# Side-chain mutations in a minibinder against a bacterial restriction endonuclease

A methionine in a loop, flanked by phenylalanines, was the most distinctive residue of the site examined on this bacterial restriction endonuclease. Beside it lay a helix bearing aliphatic side chains, and lysines dotted the rim. The binder was a 93-residue helical minibinder. All structures were computed, and the effect of each mutation was inferred from those predictions rather than measured.

Target sequence: MLKPDEFLEDVQENLKQIVQPFQRDLNQRQKKADLIKQCIRCAGRDDFLQLDELLKSKLARDICEDKTLESCAPAFETLGAYANEKVEQYRMNLIEDLTQKCQEAGFEIEMDFPRFTVLKGITGEIDFVSRTTRINKKVLKSIDPRRIMAMVVRLKKQLYDGPYDPRQFIDALCRVYLEILKKEDLPAGRPVPMQQFYLAYVISLQSKPFFQNMDKGKFKGYSLDQFSVDLWRYYQADTGGTSDGYELQLTPGRNKALWLLDTHGELRQITAIAFHKS

Starting binder sequence: GDDDDDDDDSDNNKEVLKYIIKLKSILESIVDDDDDDVGQYVAVFLVKILEDDNIDPQEVLNRFESFLKQFGIDDDDIAELIEVMKALLASIS

A model of the two together, with the target as the first chain:
């Protein structure tokens, strides 16, 4: 026979086990009601992006399958058709507007919604759920084509409008490559790991005053995007190699690779770099 | 021919670069700043510091910690990065 305290504890635990399914059901019904209320608010405010997301959720499907909410299924179907049509209309208008803005600016654009590429080296992805647009590394908290275009223009200025001499560029790359070979006592033509080379090239860009103080304000950054665009511009200039007759060779590969534009303007994983005397 | 000093210097440089790339990678995974390439700056800083044969290892650790605090990195992440830096300094001593 259980002691009085053990008896009460067993009864208490049994009652807790009984109430838990009831409490779970109550919580589940509250979540369903909250979703319906959200749909009403979104429809009233014409927030069709949020409405479309809500109606595609598992919870919305669960509501449609709940026999106590049987009349929600036709309402959700009607709202879903409305929201989906508005989202598609918005998507098409955004594509047209952004494409027209790029064309008016003279920028080539390749649209593959939600992704787009402007010129070479400016890649974006539009996210209707978060209402953000990622353009290269930068996240714009907007999907407004005017704001997207403003960021595209800034990136174009940064990547393309600075002074650039393809011969000086490739000669500088070759100098850094040969210095690595000399330091590591490697034979001519030996591929150098791409991540090692990129760091060495960034180091070569720094001024002597920067190294004296290591002042962050004097640091000359060189983004991967800039490196990729500079390689692309080198290919387009068709200079025929370095001043000393070396030809660039990039090795494709996935091991510790960098994503760089190739001779066709497509991003490829590059694992190593070499220069060969022709 | 058999000059061990040349081979030792080359192998040590490769080891140092490996640690610098590792630190850069860890920093880039911790700092999420669109316009700030903290990993690239720190990698360049470390190459410069480690080129000085007379550098005091404790001074390097202090300066490195100070730089990490400037980027707002929390104390737990700073401690992890300091341990990697200690391993780097031990590998070249």
């Amino acid at each position: 026979m259980l002691k009085p305290d053990e008896f009460l504890e067993d009864v208490q635990e049994n009652l807790k086990q009984i109430v838990q399914p009831f409490q779970r059901d109550l919580n589940q019904r509250q979540k369903k009601a909250d979703l319906i209320k959200q749909c009403i608010r979104c429809a009233g405010r014409d927030d069709f992006l949020q409405l479309d997301e809500l109606l595609k959720s598992k919870l919305a499907r669960d509501i449609c399958e709940d026999k106590t909410l049987e009349s929600c299924a036709p309402a959700f179907e009607t709202l879903g058709a409305y929201a989906n049509e508005k989202v598609e209309q918005y998507r098409m208008n955004l594509i047209e507007d952004l494409t027209q803005k790029c064309q008016e600016a003279g920028f080539e654009i390749e649209m593959d919604f939600p992704r787009f590429t402007v010129l070479k080296g400016i890649t974006g992805e539009i996210d209707f759920v978060s209402r953000t647009t990622r353009i290269n590394k930068k996240v714009l908290k907007s999907i407004d084509p005017r704001r997207i275009m403003a960021m595209v223009v800034r990136l174009k200025k940064q990547l393309y409008d600075g002074p650039y001499d393809p011969r000086q560029f490739i000669d500088a790359l070759c100098r850094v490559y040969l210095e690595i070979l000399k330091k590591e006592d490697l034979p001519a033509g030996r591929p150098v790991p791409m991540q090692q080379f990129y760091l060495a090239y960034v180091i070569s860009l720094q001024s002597k005053p920067f190294f004296q103080n290591m002042d962050k304000g004097k640091f000359k950054g060189y983004s991967l995007d800039q490196f990729s665009v500079d390689l692309w511009r080198y290919y387009q200039a068709d200079t025929g190699g370095t001043s000393d007759g070396y030809e660039l060779q990039l090795t494709p590969g996935r091991n510790k690779a960098l994503w760089l534009l190739d001779t066709h303007g497509e991003l490829r994983q590059i694992t190593a770099i070499a220069f060969h005397k022709s | 021919g058999d000059d061990d000093d040349d081979d030792d210097d080359s192998d040590n440089n490769k080891e140092v670069l490996k640690y610098i790339i590792k630190l850069k990678s860890i920093l880039e995974s911790i700092v999420d700043d669109d316009d700030d390439d903290v990993g690239q700056y720190v990698a360049v800083f470390l190459v410069k510091i480690l080129e000085d044969d007379n550098i005091d290892p404790q001074e390097v650790l202090n300066r490195f910690e100070s730089f990490l605090k400037q980027f707002g990195i929390d104390d737990d992440d700073i401690a992890e990065l300091i341990e990697v830096m200690k391993a780097l300094l031990a590998s070249i001593s």

In the starting model, the binder's second helix laid Tyr41, Ala43, Val44, Phe45 and Val47 against a hydrophobic patch that included target Leu199, Ile203, Phe210, Phe211, Met214 and Phe219. The binder's first helix touched target Gln196, and an acidic binder loop paired with target Lys138 and Lys216. Each trial was built on and compared with the baseline, the best design up to that point.

## Trial 1. I21F

For the I21F variant, binding was expected to be stronger than that of the starting design. Ile21, in the binder's first helix, had only grazed target Gln195, whereas Phe21 packed against Gln195, Gln196 and Leu199. The longer, flat side chain probably bridged a gap to this target helix and buried surface that isoleucine could not reach. I21F was carried forward.

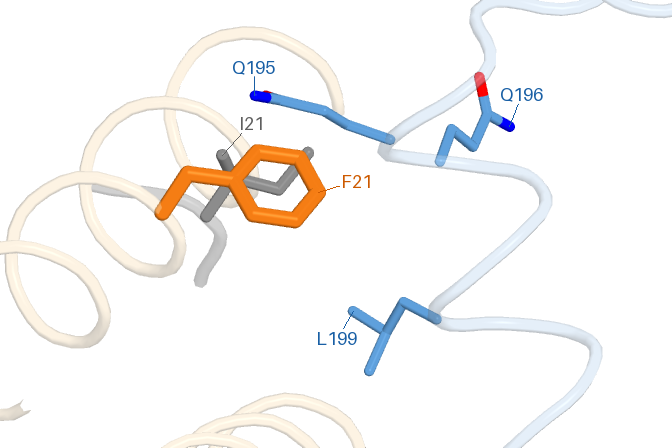
Close-up of I21F, with the old side chain in gray, the new one in orange, and target Gln195, Gln196 and Leu199 in blue. Each close-up shows one of several predicted models, with close polar atoms joined by dashes; the discussion ignores those that don't recur across predictions.

## Trial 2. L17H/K18E

With L17H/K18E, the complex was predicted to form more readily than with the baseline. Both positions lay in the binder's first helix. His17 packed on target Gln196, as Leu17 had. Lys18 had lacked a stable partner, but Glu18 packed against target Lys256 and formed a salt bridge with it.

Elsewhere, binder Asn13 gained a hydrogen bond to target Glu184, binder Lys14 met target Pro193, and binder Phe21 reached target Tyr198. Binder Gln40 lost its hydrogen bond to Tyr198 and its packing on target Val202. Placing an acid opposite a lysine was a plausible source of the gain, but neither mutation was tested alone. Both entered the baseline.

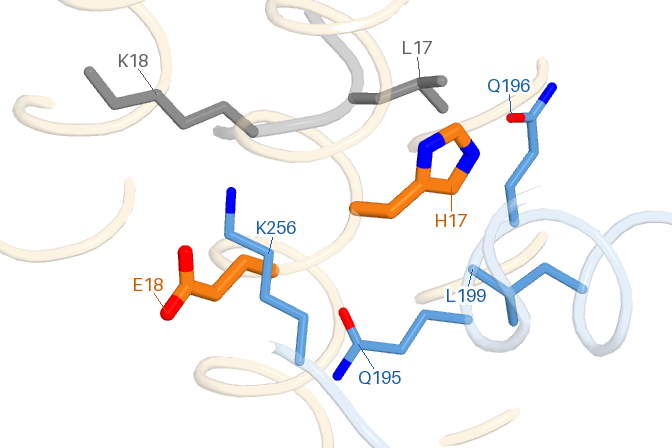
Close-up of L17H/K18E with target Gln195, Gln196, Leu199 and Lys256.

## Trial 3. S10A

In the S10A variant, modelled recognition of the target was essentially intact. Neither serine nor alanine at this position in the binder's first helix made a lasting contact with the target, so the hydroxyl appeared dispensable. The baseline kept Ser10.

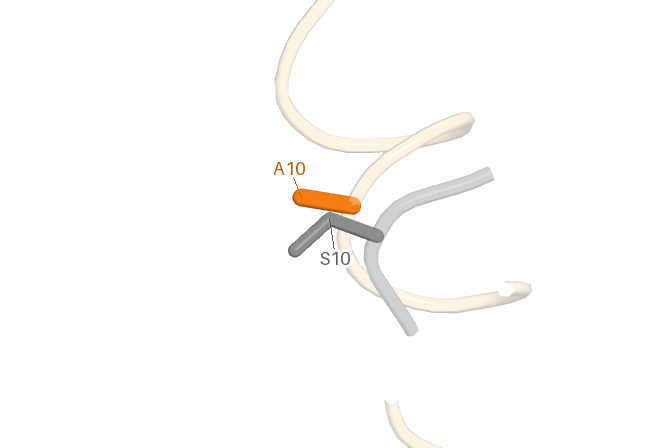
Close-up of S10A, with no target residue near enough to be drawn.

## Trial 4. D36Q/Q40F

The D36Q/Q40F variant was predicted to bind far less tightly than the baseline. Asp36, in a binder loop, had no persistent target contact in the baseline. Gln40, in the second helix, had packed on target Phe219, Gly221 and Tyr222 and hydrogen-bonded to the Tyr222 backbone.

The variant could not be placed reliably on the target, so its contacts were unknown. A phenyl ring cannot make that hydrogen bond and may have crowded the target loop, although the loss of charge at binder position 36 could also have contributed. Neither mutation was kept.

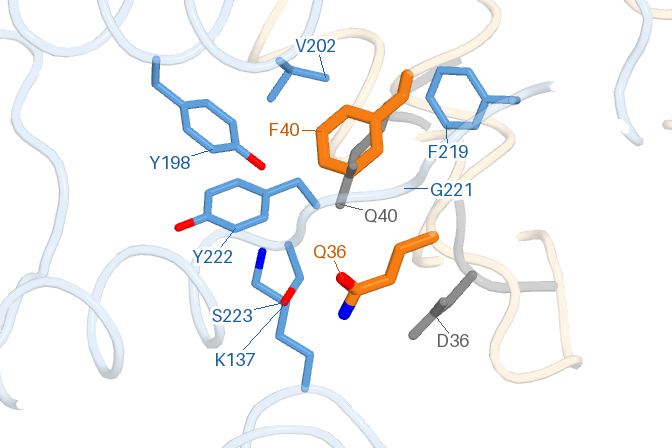
Close-up of D36Q/Q40F with nearby target residues, including Tyr198, Val202, Phe219, Gly221 and Tyr222.

## Trial 5. D7E

Once D7E was in the sequence, computed affinity was about unchanged. Asp7, in the binder's acidic N-terminal loop, had brushed target Arg190, and Glu7 found no regular partner. Binder Lys48 also gained packing on target Ile203, without evident benefit. Exchanging one acid for another in this peripheral segment seemed to matter little, and the baseline stood.

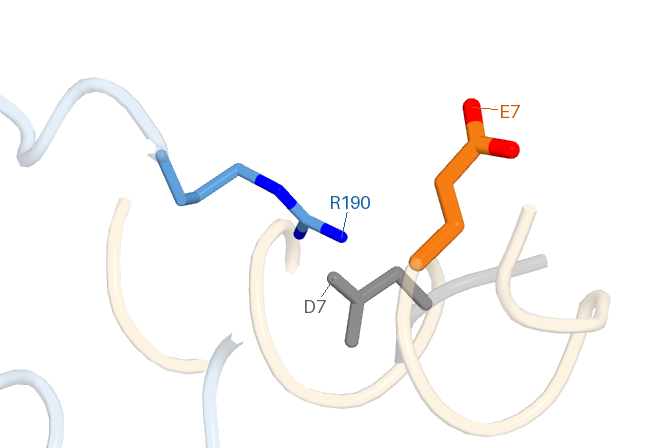
Close-up of D7E with target Arg190.

## Trial 6. E28K

Given E28K, the binder was predicted to bind much worse than the baseline. Glu28, in its first helix, had made only slight contact with target Lys137, and Lys28 held no stable contact. Further along that helix, binder Lys14, Glu18 and Phe21 lost their packing on target Pro193, Lys256 and Gln195, respectively. Binder Gln40 regained its contacts with target Tyr198 and Val202.

Charges act beyond touching distance, so the reversal may have replaced attraction to Lys137 with repulsion and loosened the whole helix. Glu28 was retained.

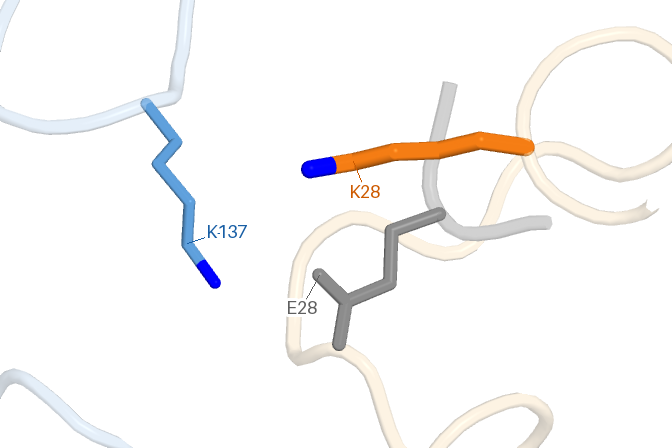
Close-up of E28K with target Lys137.

## Trial 7. A43L

For the A43L variant, binding was expected to be far weaker than the baseline's. Ala43, on the target-facing side of the binder's second helix, had lightly touched target Leu199. With leucine there, no dependable binding geometry emerged.

Although leucine matched the hydrophobic character of the patch, it probably did not fit. The light contact made by alanine evidently did not imply room for a branched side chain. The mutation was discarded.

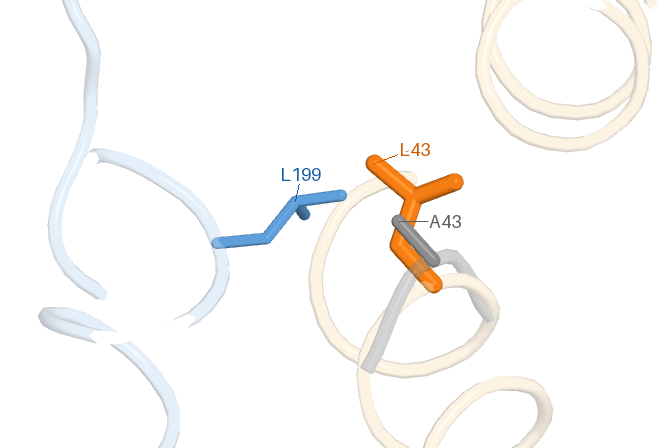
Close-up of A43L with target Leu199.

## Trial 8. F67K

With F67K, the complex was predicted to form more readily than with the baseline. Phe67, in the binder's third helix, had made no consistent contact with the target, and Lys67 merely skimmed target Met214. So slight a contact did not explain the gain, though an indirect effect on the packing of the binder's helices was possible. F67K joined the baseline.

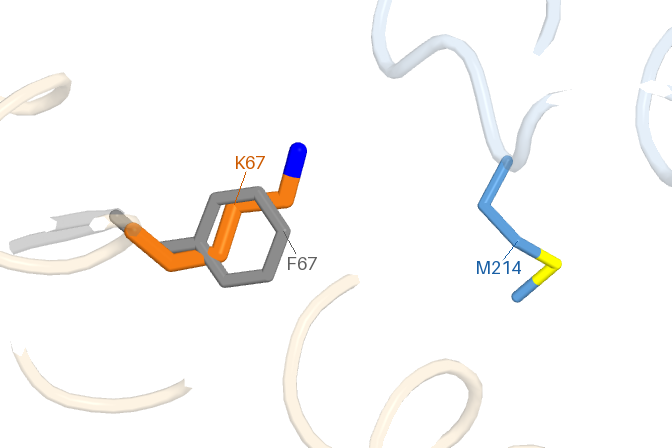
Close-up of F67K with target Met214.

## Trial 9. E51D

In the E51D variant, computed recognition of the target was about equal to the baseline's. Glu51, in the binder's second helix, had formed a salt bridge with target Lys183, and Asp51 did the same. The flexible lysine presumably accommodated the shorter acid. The baseline kept Glu51.

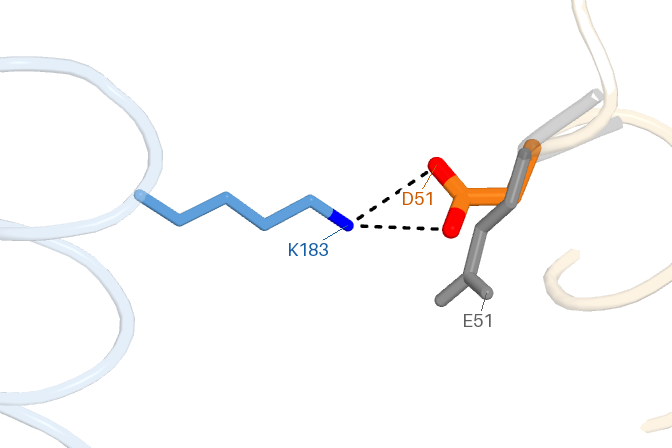
Close-up of E51D with target Lys183.

## Trial 10. F45M

The F45M variant was predicted to bind about as tightly as the baseline. Phe45, in the binder's second helix, had packed on target Met214, whereas Met45 did not engage the target steadily. That contact apparently contributed little, perhaps because other binder side chains also covered Met214. The mutation was not adopted.

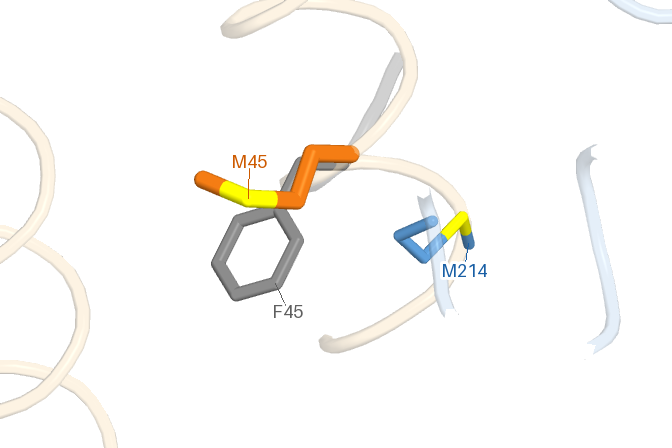
Close-up of F45M with target Met214.

## Trial 11. F71G

Once F71G was in the sequence, predicted affinity was lower than the baseline's. Phe71, in the binder's third helix, had packed against target Lys216, and glycine left nothing to maintain that contact. The salt bridge that binder Glu28 made with target Lys137 in this baseline also disappeared.

An aromatic ring can shield the aliphatic stretch of a lysine, and glycine tends to destabilize helices, so lost packing and a looser fold were both plausible causes. Phe71 stayed.

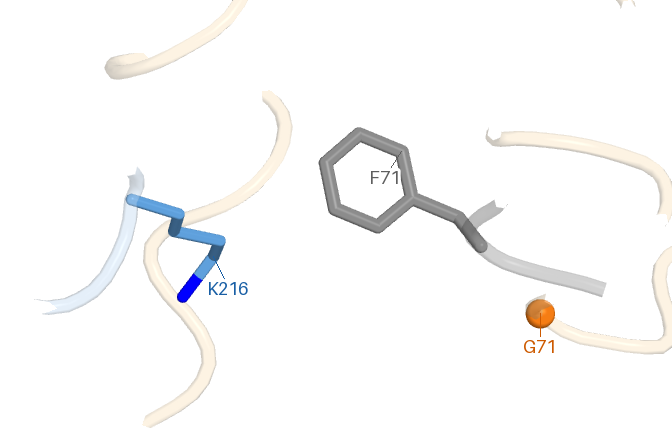
Close-up of F71G with target Lys216.

## Trial 12. D8E/I92V

Given D8E/I92V, the binder was expected to bind much as the baseline did. Position 8 lay in its N-terminal loop and position 92 in its fourth helix, and neither held a target contact before or after these conservative changes. Binder Asp34 picked up packing on target Lys138, to no apparent effect. The baseline was unchanged.

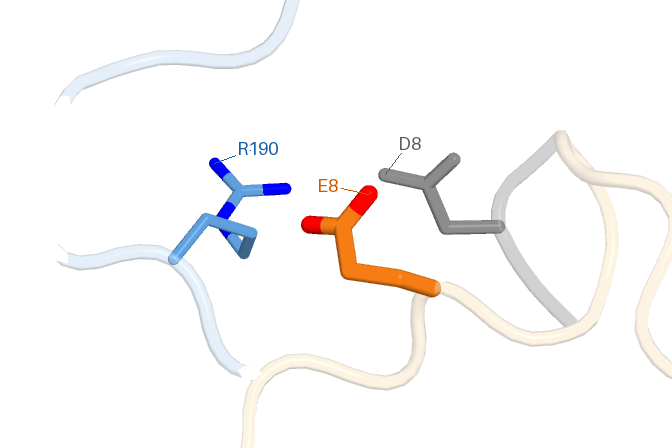
Close-up of D8E with target Arg190.

## Trial 13. D11R/V38L

For the D11R/V38L variant, binding was expected to be on par with the baseline's. Asp11, in the binder's first helix, had been in marginal contact with target Lys256, and Arg11 had no settled partner. In the second helix, Leu38 packed on target Lys216, which Val38 had only grazed. Both changes may have been neutral, or a small packing gain may have offset a less favorable charge. Neither was carried forward.

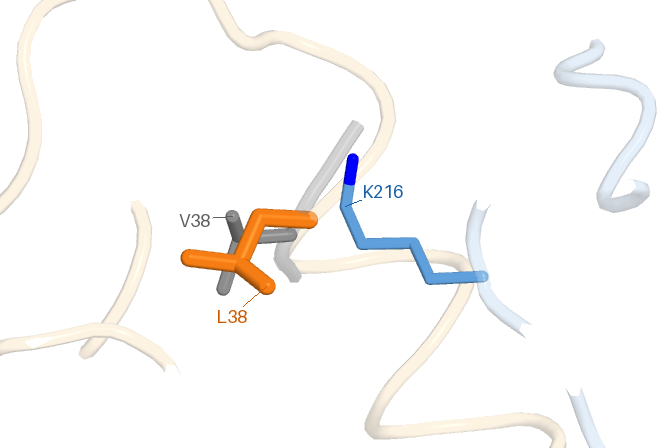
Close-up of V38L with target Lys216.

## Trial 14. K14A

With K14A, the complex was predicted to form more readily than with the baseline. Lys14, in the binder's first helix, no longer had a stable target contact in this baseline, whereas Ala14 packed on target Pro193 and Lys256. Removing a long, positively charged side chain near Lys256 probably let the helix sit closer, and alanine also favors helical structure. K14A was adopted.

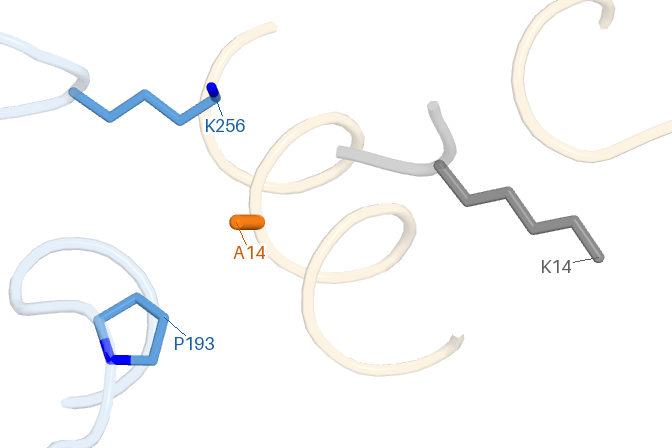
Close-up of K14A with target Pro193 and Lys256, the old binder laid onto the new pose.

## Trial 15. N13T/Q40E

In the N13T/Q40E variant, modelled recognition of the target was far poorer than the baseline's. Asn13, in the binder's first helix, had hydrogen-bonded to target Glu184, and Thr13 did not sustain any contact. In the second helix, Glu40 still packed on target Phe219 but lost the packing and backbone hydrogen bond that Gln40 had made with target Tyr222. The binder also shifted on the target.

Glutamate resembles glutamine in shape, but it lacks the amide's hydrogen-bond donor and is costly to bury. That may explain part of the loss, although the mutations were not separated. Both were rejected.

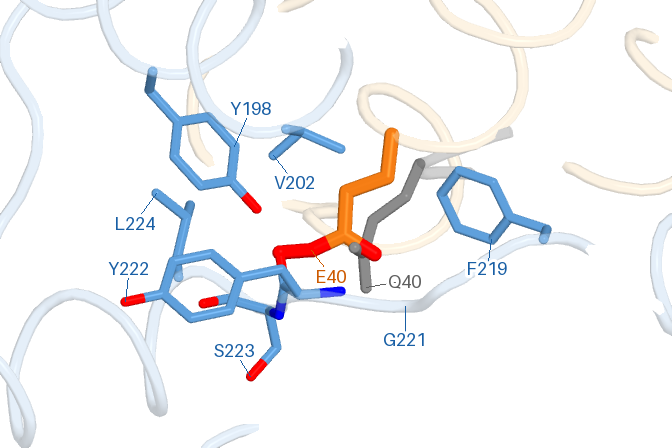
Close-up of Q40E with nearby target residues, including Tyr198, Val202, Phe219, Gly221 and Tyr222.

## Final design

The best design was the baseline established in trial 14, carrying K14A/L17H/K18E/I21F/F67K. It was predicted to bind far better than the starting design, with a confidently modelled interface.

Final binder sequence: GDDDDDDDDSDNNAEVHEYIFKLKSILESIVDDDDDDVGQYVAVFLVKILEDDNIDPQEVLNRFESKLKQFGIDDDDIAELIEVMKALLASIS

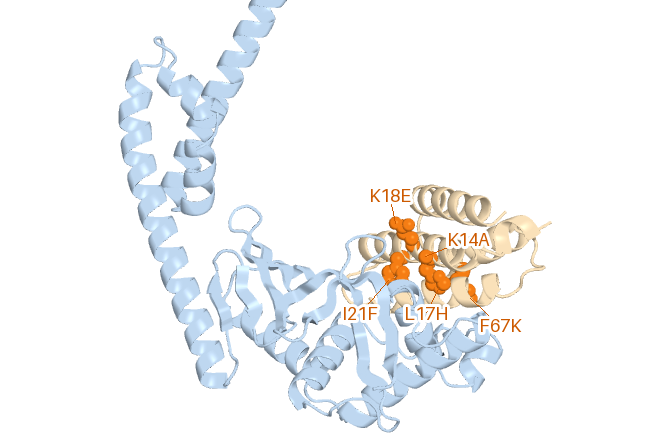
The final complex, with the target in pale blue, the binder in pale orange, and side chains that differ from the start as orange spheres.

## What the predictions favored at this site

The central patch called for closely fitted hydrophobic side chains on the binder's second helix. Binder Tyr41, Val44 and Val47, none of them varied, together covered target Leu199, Val202, Ile203, Phe210, Met214 and Phe219. The predictions favored keeping Ala43 small and Gln40 as a neutral amide against the target Tyr222 backbone, although position 40 was only changed alongside other mutations.

On the binder's first helix, they favored an aromatic ring at position 21 against target Gln195, Tyr198, Leu199 and Leu258, and alanine at position 14 against target Pro193. The target's rim lysines suited acids, with binder Glu28 facing Lys137 and Glu18, introduced together with His17, facing Lys256. Binder Asn13 supplied a hydrogen bond to target Glu184. On the third helix, Phe71 was worth keeping against target Lys216, and Lys67 was preferred for reasons that remained unclear.

The predictions argued against added bulk at binder position 43, a positive charge at 28, glycine at 71 and, less certainly, an aromatic or acidic residue at 40. Conservative changes near the binder's termini offered no predicted gain.